The target is a DUF86 domain-containing protein from Nitrososphaerota.

Target sequence: MVTRTEYLKGMLGQALESCQNIGDLKDKPGDLAVMRQDLLRIRGILQVIVNKINPRDYPDADISGLVSRSRGFLDNYYFEREMDIMEPLYGDDPGRLRHLRFKILEALHDKGLSEKMRDVFSDL

Starting nanobody, numbered sequentially along the chain: QLQLVESGGGLVQAGGSMRLSCAASGSTSAVYMGWHRQAPGKQRELVAAILKFLTQIDDSVKGRFTISRDNTKNTVYLQMNSLKVEDTAVYYCARRLSYDNRRLYWGQGTQVTVSS

This is the structural model for those sequences.
Amino acid sequence: MVTRTEYLKGMLGQALESCQNIGDLKDKPGDLAVMRQDLLRIRGILQVIVNKINPRDYPDADISGLVSRSRGFLDNYYFEREMDIMEPLYGDDPGRLRHLRFKILEALHDKGLSEKMRDVFSDL
Amino acid sequence: QLQLVESGGGLVQAGGSMRLSCAASGSTSAVYMGWHRQAPGKQRELVAAILKFLTQIDDSVKGRFTISRDNTKNTVYLQMNSLKVEDTAVYYCARRLSYDNRRLYWGQGTQVTVSS
């Protein structure tokens, strides 16, 4: 049986893995699809956090901070939609892939979201 | 009806600068604004594009051209510096109005001619 703490820690681990996968890309053919897949995985996890995770259930971790930053990212960043618009224009050009990757990583860092995910993951 | 009005083209000497503007009629917002160009005998190619979060610029003009937007004027700009003869082309602005509708709306184009 998976406890609610194990469930949340598992989801955060998967989101952090996706952040790492994006950061580790070498801006080569196929990386646009990989970035999109990992970004959608992160967004799905953040949506569950916002919709299903109650801060009262985790007194030893800053869940309120996690939820608020997760909501902020979901409300303010729509890279997957912009990637759909830009797909015919990007091709496999390394410079365009690198620019996209850095913008996504910058957004994941904005307002301390990625740091908060790591902190909560450690505290659980 | 959406209409895109380009301005700023013309003749310029190599090494010179030029700024293109593209305004849309009405207050219609856009999710994508871009500049494409077509030289004689060549296919139309992307020069630069700007979205809410992403900006793209073709490697052949990187460092020389800059795209920007003024949402209060519903206008996109292309600043072209250090112009080269190979930049000679008809420049078209393009716009996409929503994330869910893939239709591109095109301007009529403005000629940019760079003389040596």

Every structure and binding outcome here is a computed prediction, not a measurement.

## Design 1: Y99K

Y99K, in the binder's CDR3, is predicted to destabilize the complex with the target. It trades an aromatic ring for a flexible, positively charged chain. Neither version docks in a reliable position, so contacts cannot explain the loss. The starting sequence remains the working design.

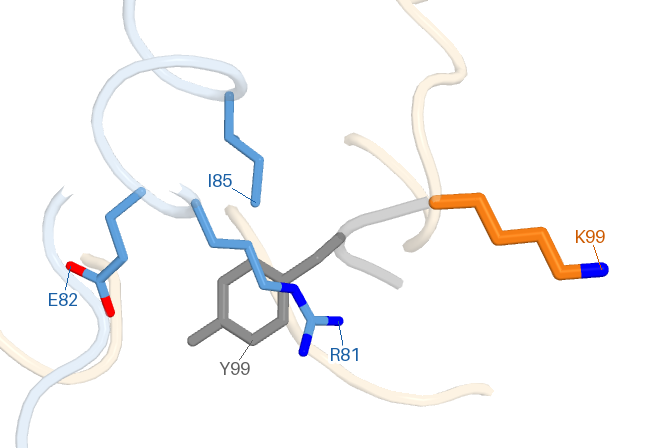
Y99K with target Arg81, Glu82 and Ile85, showing the old side chain in gray, the new one in orange and target residues in blue. Dashes in these pictures mark polar contacts in a single prediction; the text counts only contacts that most of the models share.

## Design 2: R96I

R96I in the binder is expected to lower affinity for the target. This CDR3 replacement swaps a long, charged side chain for a branched hydrophobic one. The binding mode stays uncertain, and the binder keeps its arginine.

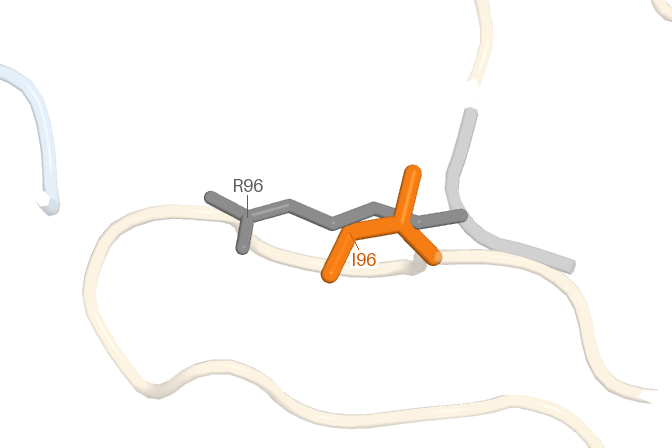
The binder's R96I, with no target residue near enough to draw.

## Design 3: F53H

Binding-wise, the F53H variant is modeled as impaired. Histidine puts a smaller, more polar ring at this CDR2 position, but there is still no dependable interface to interpret. The replacement is dropped.

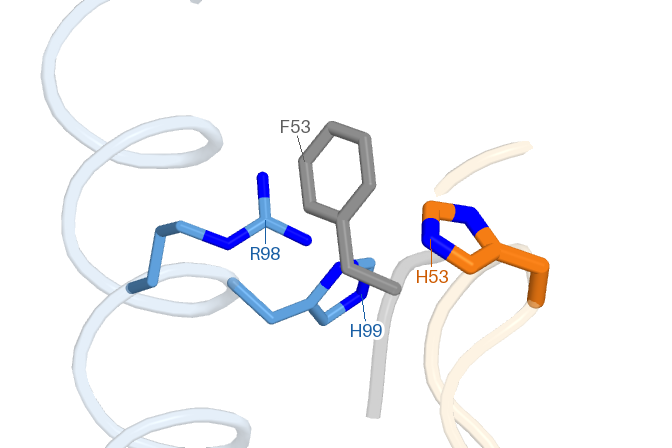
F53H with target Arg98 and His99.

## Design 4: K52P

The predicted outcome of K52P is a less stable complex. Proline removes a charge and restricts the CDR2 backbone, though without a settled docking position neither effect can be blamed. Binder Lys52 stays.

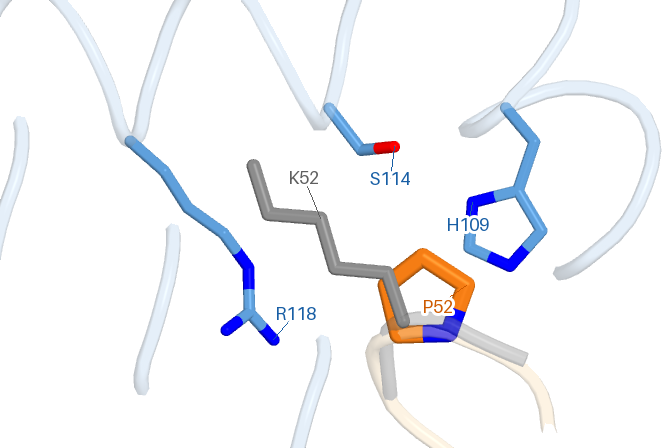
K52P with target His109, Ser114 and Arg118.

## Design 5: L51K/L54H

L51K/L54H is expected to reduce affinity. Both CDR2 leucines become polar residues, which may remove useful hydrophobic surface. The binder's placement remains unresolved and the two effects cannot be separated, so the working design is still the starting sequence.

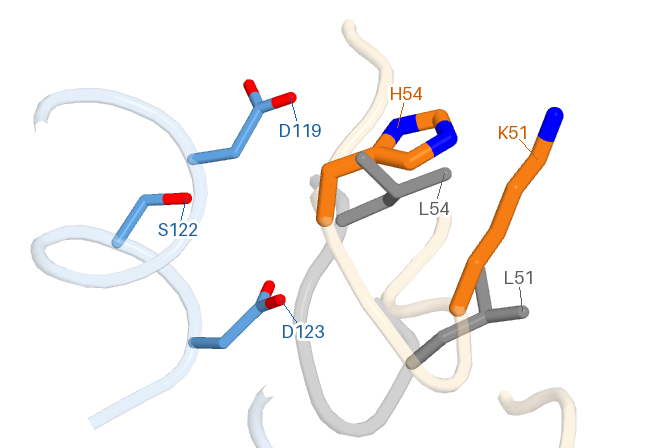
L51K/L54H with target Asp119, Ser122 and Asp123.

## Design 6: F53M

In predicted binding, the F53M variant is improved. Where phenylalanine gives no trustworthy arrangement, binder Met53 rests against target Tyr77, Tyr78, Phe79 and Glu82, and its backbone hydrogen-bonds to Glu82. A flexible hydrophobic chain plausibly fits this aromatic patch, where a loop meets a helix, more easily than a rigid ring does. This becomes the working design.

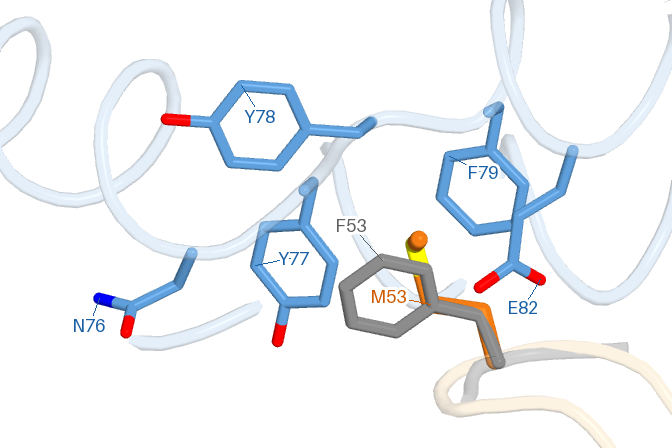
F53M with target Tyr77, Tyr78, Phe79 and Glu82.

## Design 7: A49M/Y99N

A49M/Y99N is computed to destabilize the complex greatly. In the working design, CDR2 Ala49 touches target Met86, while CDR3 Tyr99 lies against target Tyr78, Arg81, Glu82 and Ile85 and hydrogen-bonds to Glu82. The variant no longer docks convincingly. Methionine may crowd a tight spot, or asparagine may be too short to stand in for the ring, or both. Neither is kept.

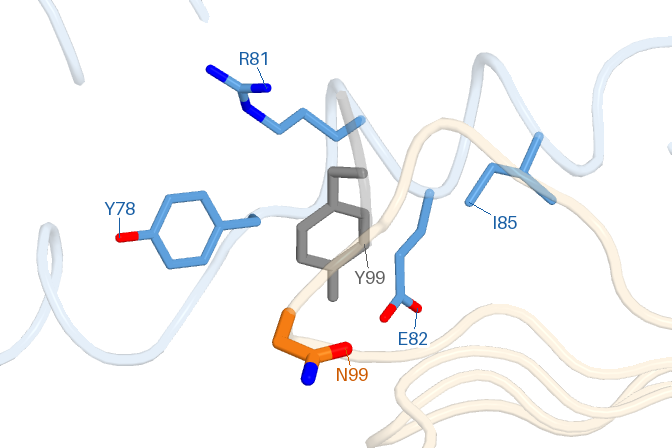
Y99N with target Tyr78, Arg81, Glu82 and Ile85.

## Design 8: L104F

L104F in the binder's CDR3 is expected to lower affinity sharply. Leu104 has no consistent contact with the target, yet with the larger phenylalanine the model loses its defined binding mode. The contacts do not explain why, and leucine stays.

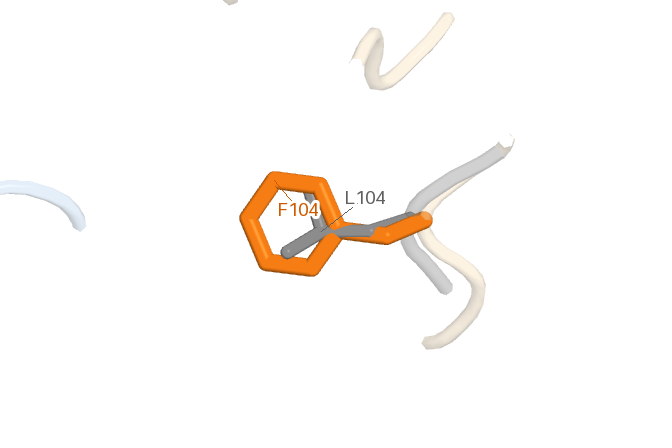
L104F, with no target residue near enough to draw.

## Design 9: M33E/M53L

Binding-wise, the M33E/M53L variant is predicted to be improved. CDR1 position 33 makes no lasting target contact as either residue. Binder Leu53 keeps methionine's partners, target Tyr77, Tyr78, Phe79 and Glu82, along with the backbone hydrogen bond.

Elsewhere, binder Val31 gains contact with target Ile85, and binder Tyr32 with target Leu89. Binder Leu46 leaves target Leu89, and binder Leu54 stops packing against target Glu82 and Tyr90. Leucine may fill the same space with less flexibility to give up, but neither replacement can be credited alone. Both enter the working design.

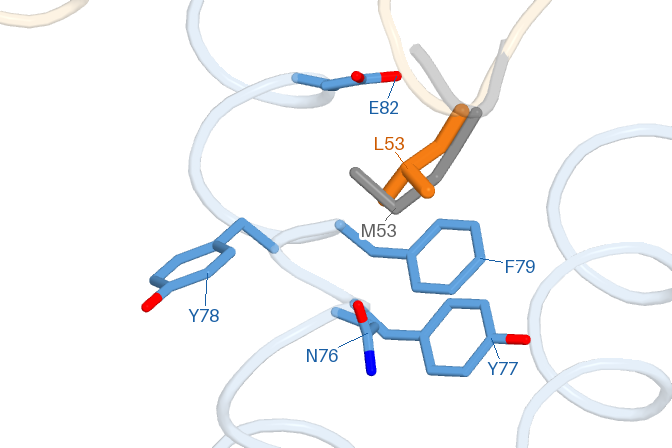
M53L with target Tyr77, Tyr78, Phe79 and Glu82.

## Design 10: V31Y/Y32V

The modeled outcome of V31Y/Y32V is a far less stable complex. Before the swap, CDR1 Val31 touches target Ile85, and neighboring Tyr32 covers target Ile85, Met86 and Leu89. Afterward, no reliable docking remains. This hydrophobic stretch of helix may need the small and large side chains in their original order, which the working design retains.

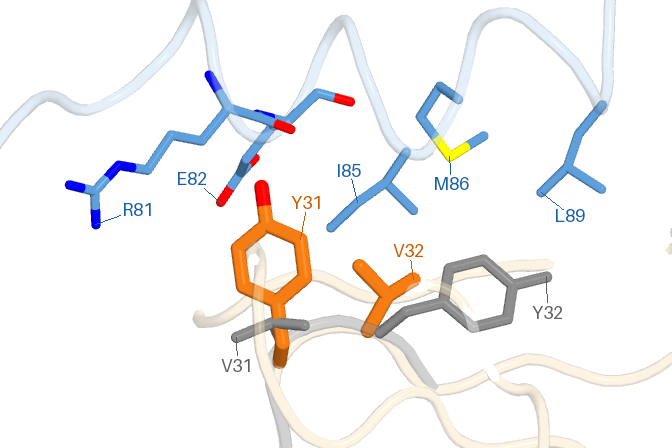
V31Y/Y32V with target Arg81, Glu82, Ile85, Met86 and Leu89.

## Design 11: Y32W

Y32W is expected to lower affinity substantially. Tyrosine's fit against target Ile85, Met86 and Leu89 gives way to an uncertain placement of the whole binder. Tryptophan is bulkier and lacks the hydroxyl, which suggests that being aromatic is not enough here. Binder Tyr32 stays.

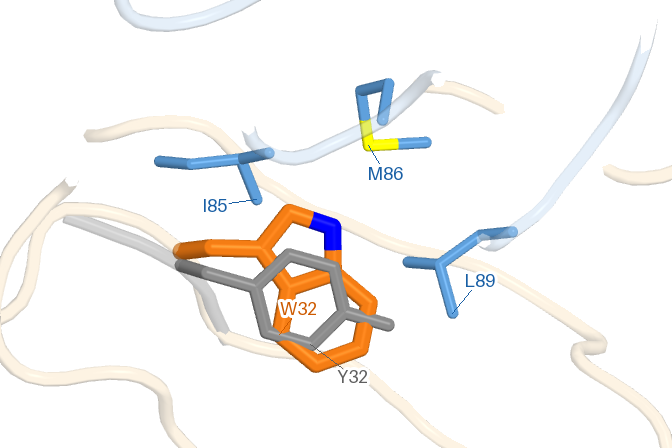
Y32W with target Ile85, Met86 and Leu89.

## Design 12: L53V

In computed binding, the L53V variant is impaired. Valine holds on to target Tyr77, Phe79 and Glu82, including the backbone hydrogen bond, but loses Tyr78. Binder Leu54 regains packing against target Glu82 without making up the difference. Valine, one carbon smaller, probably cannot span the patch, so leucine is retained.

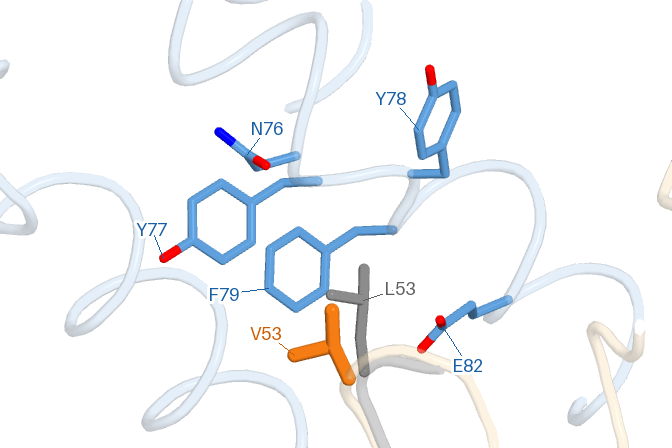
L53V with target Tyr77, Tyr78, Phe79 and Glu82.

## Design 13: L53W

L53W is predicted to destabilize the complex severely. Leucine nestles against the target's aromatic patch, whereas tryptophan leaves the binder without a credible position. Together with phenylalanine and histidine, this suggests that the site accommodates rings poorly. The working design is unchanged.

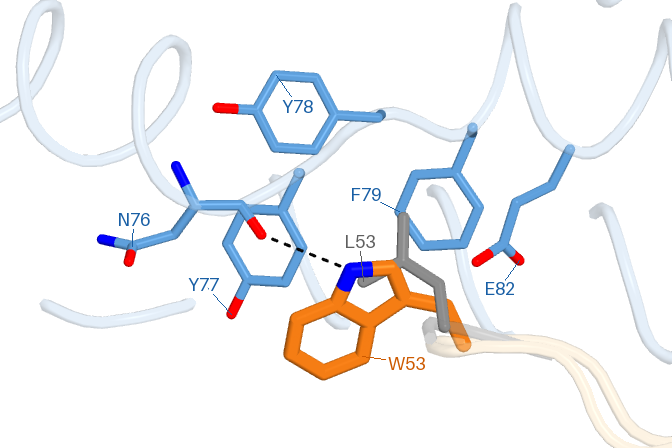
L53W with target Tyr77, Tyr78, Phe79 and Glu82.

## Design 14: Q56Y

Q56Y in the binder's CDR2 is expected to raise affinity. Glutamine touches target Met86 and Tyr90 and hydrogen-bonds to the latter. Tyrosine gives up that bond but keeps both neighbors and extends to target Leu89 and Arg96. Its broad ring probably covers this largely hydrophobic surface better.

Nearby, the backbone of binder Thr55 gains a hydrogen bond to target Tyr90, while binder Leu46 and Leu54 return to packing against target Leu89 and Glu82, respectively. CDR1 gives ground: Val31 loses target Ile85, and Tyr32 loses target Met86 and Leu89. The replacement joins the working design.

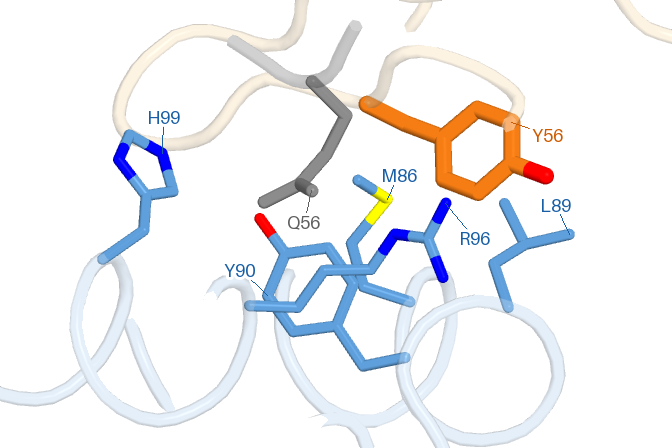
Q56Y with target Met86, Leu89, Tyr90, Arg96 and His99.

## Design 15: Y56A

Binding-wise, the Y56A variant is modeled as impaired. Alanine only grazes target Met86 and Leu89 and no longer reaches Tyr90 or Arg96. Binder Tyr32 and Leu54 pick up target Met86 and Tyr90, respectively, and binder Tyr99 hydrogen-bonds to target Glu82. These gains apparently cannot replace the ring's coverage, and Tyr56 stays in the binder.

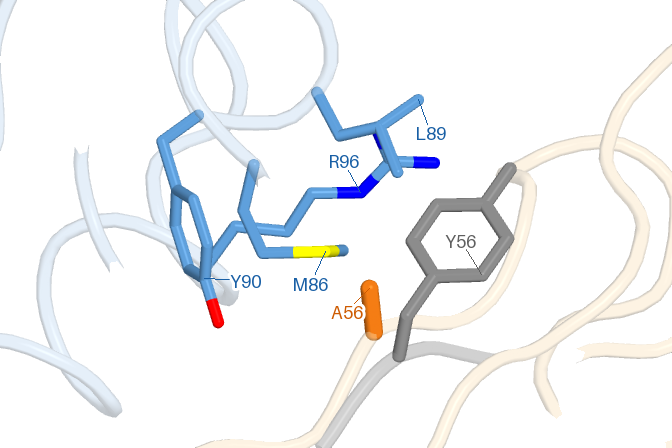
Y56A with target Met86, Leu89, Tyr90 and Arg96.

## Design 16: L104F

On the current working design, L104F is predicted to leave the complex about as stable as before. Unlike leucine, phenylalanine reaches target Leu89, and CDR1 recovers its lost contacts with target Ile85, Met86 and Leu89. In exchange, the contacts that binder Leu46, Leu54 and Thr55 gain in design 14 disappear.

The trade seems roughly even, and the replacement is not carried forward. Its large predicted cost in design 8 shows how much an outcome can depend on the surrounding sequence.

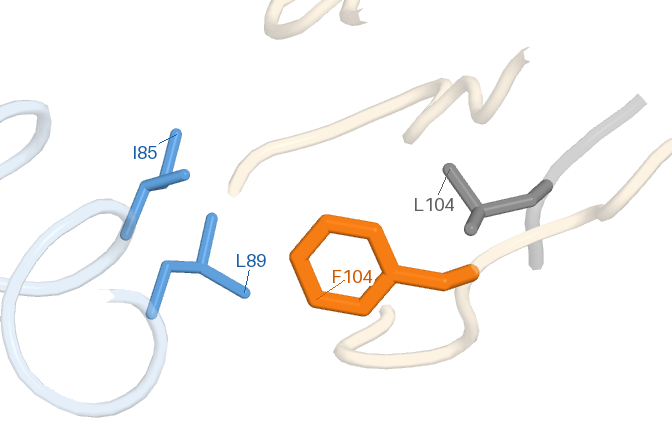
L104F with target Ile85 and Leu89.

## What this target wants

The best overall is design 14, which differs from the start by M33E/F53L/Q56Y. It is predicted to bind far better than the start, with a moderately confident interface.

Its sequence: QLQLVESGGGLVQAGGSMRLSCAASGSTSAVYEGWHRQAPGKQRELVAAILKLLTYIDDSVKGRFTISRDNTKNTVYLQMNSLKVEDTAVYYCARRLSYDNRRLYWGQGTQVTVSS

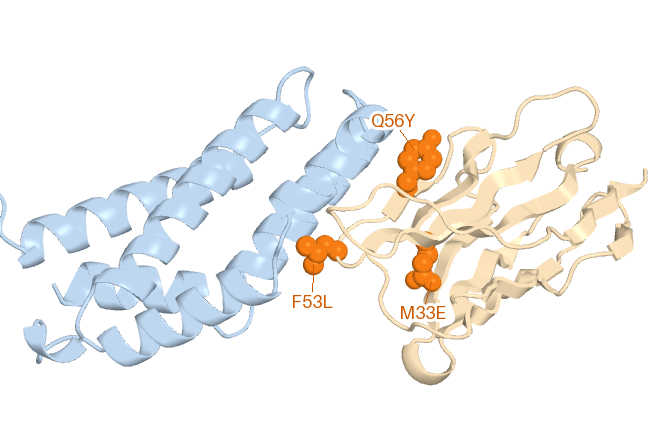
The whole final complex, with the target in pale blue, the binder in pale orange and the side chains that differ from the start as orange spheres.

The predictions favor an interface carried by CDR2. The backbone of binder Lys52, Leu53 and Leu54 hydrogen-bonds to target Glu82, that of Thr55 to target Tyr90 and His99, and that of Ile57 to target Arg96. Binder Leu51 lies against target Glu82, Ile85 and Met86, and binder Leu54 against target Phe79, Glu82, Leu100 and Lys103.

Around this core, framework Leu46 meets target Leu89, and framework Asp59 forms a salt bridge with target Arg96, although it sits near the like-charged target Asp93. In CDR3, Arg96 and Tyr99 touch target Ile85, with Tyr99 also reaching target Arg81.

For side chains, the models favor a medium-sized, nonaromatic hydrophobic residue at binder position 53, such as leucine or methionine, and a broad ring such as tyrosine at 56. They also favor keeping binder Tyr32 and Tyr99. They disfavor rings or the shorter valine at 53, alanine at 56, tryptophan at 32 and swapping residues 31 and 32. On weaker evidence, they also argue against proline at 52, isoleucine at 96 and making positions 51 and 54 polar together.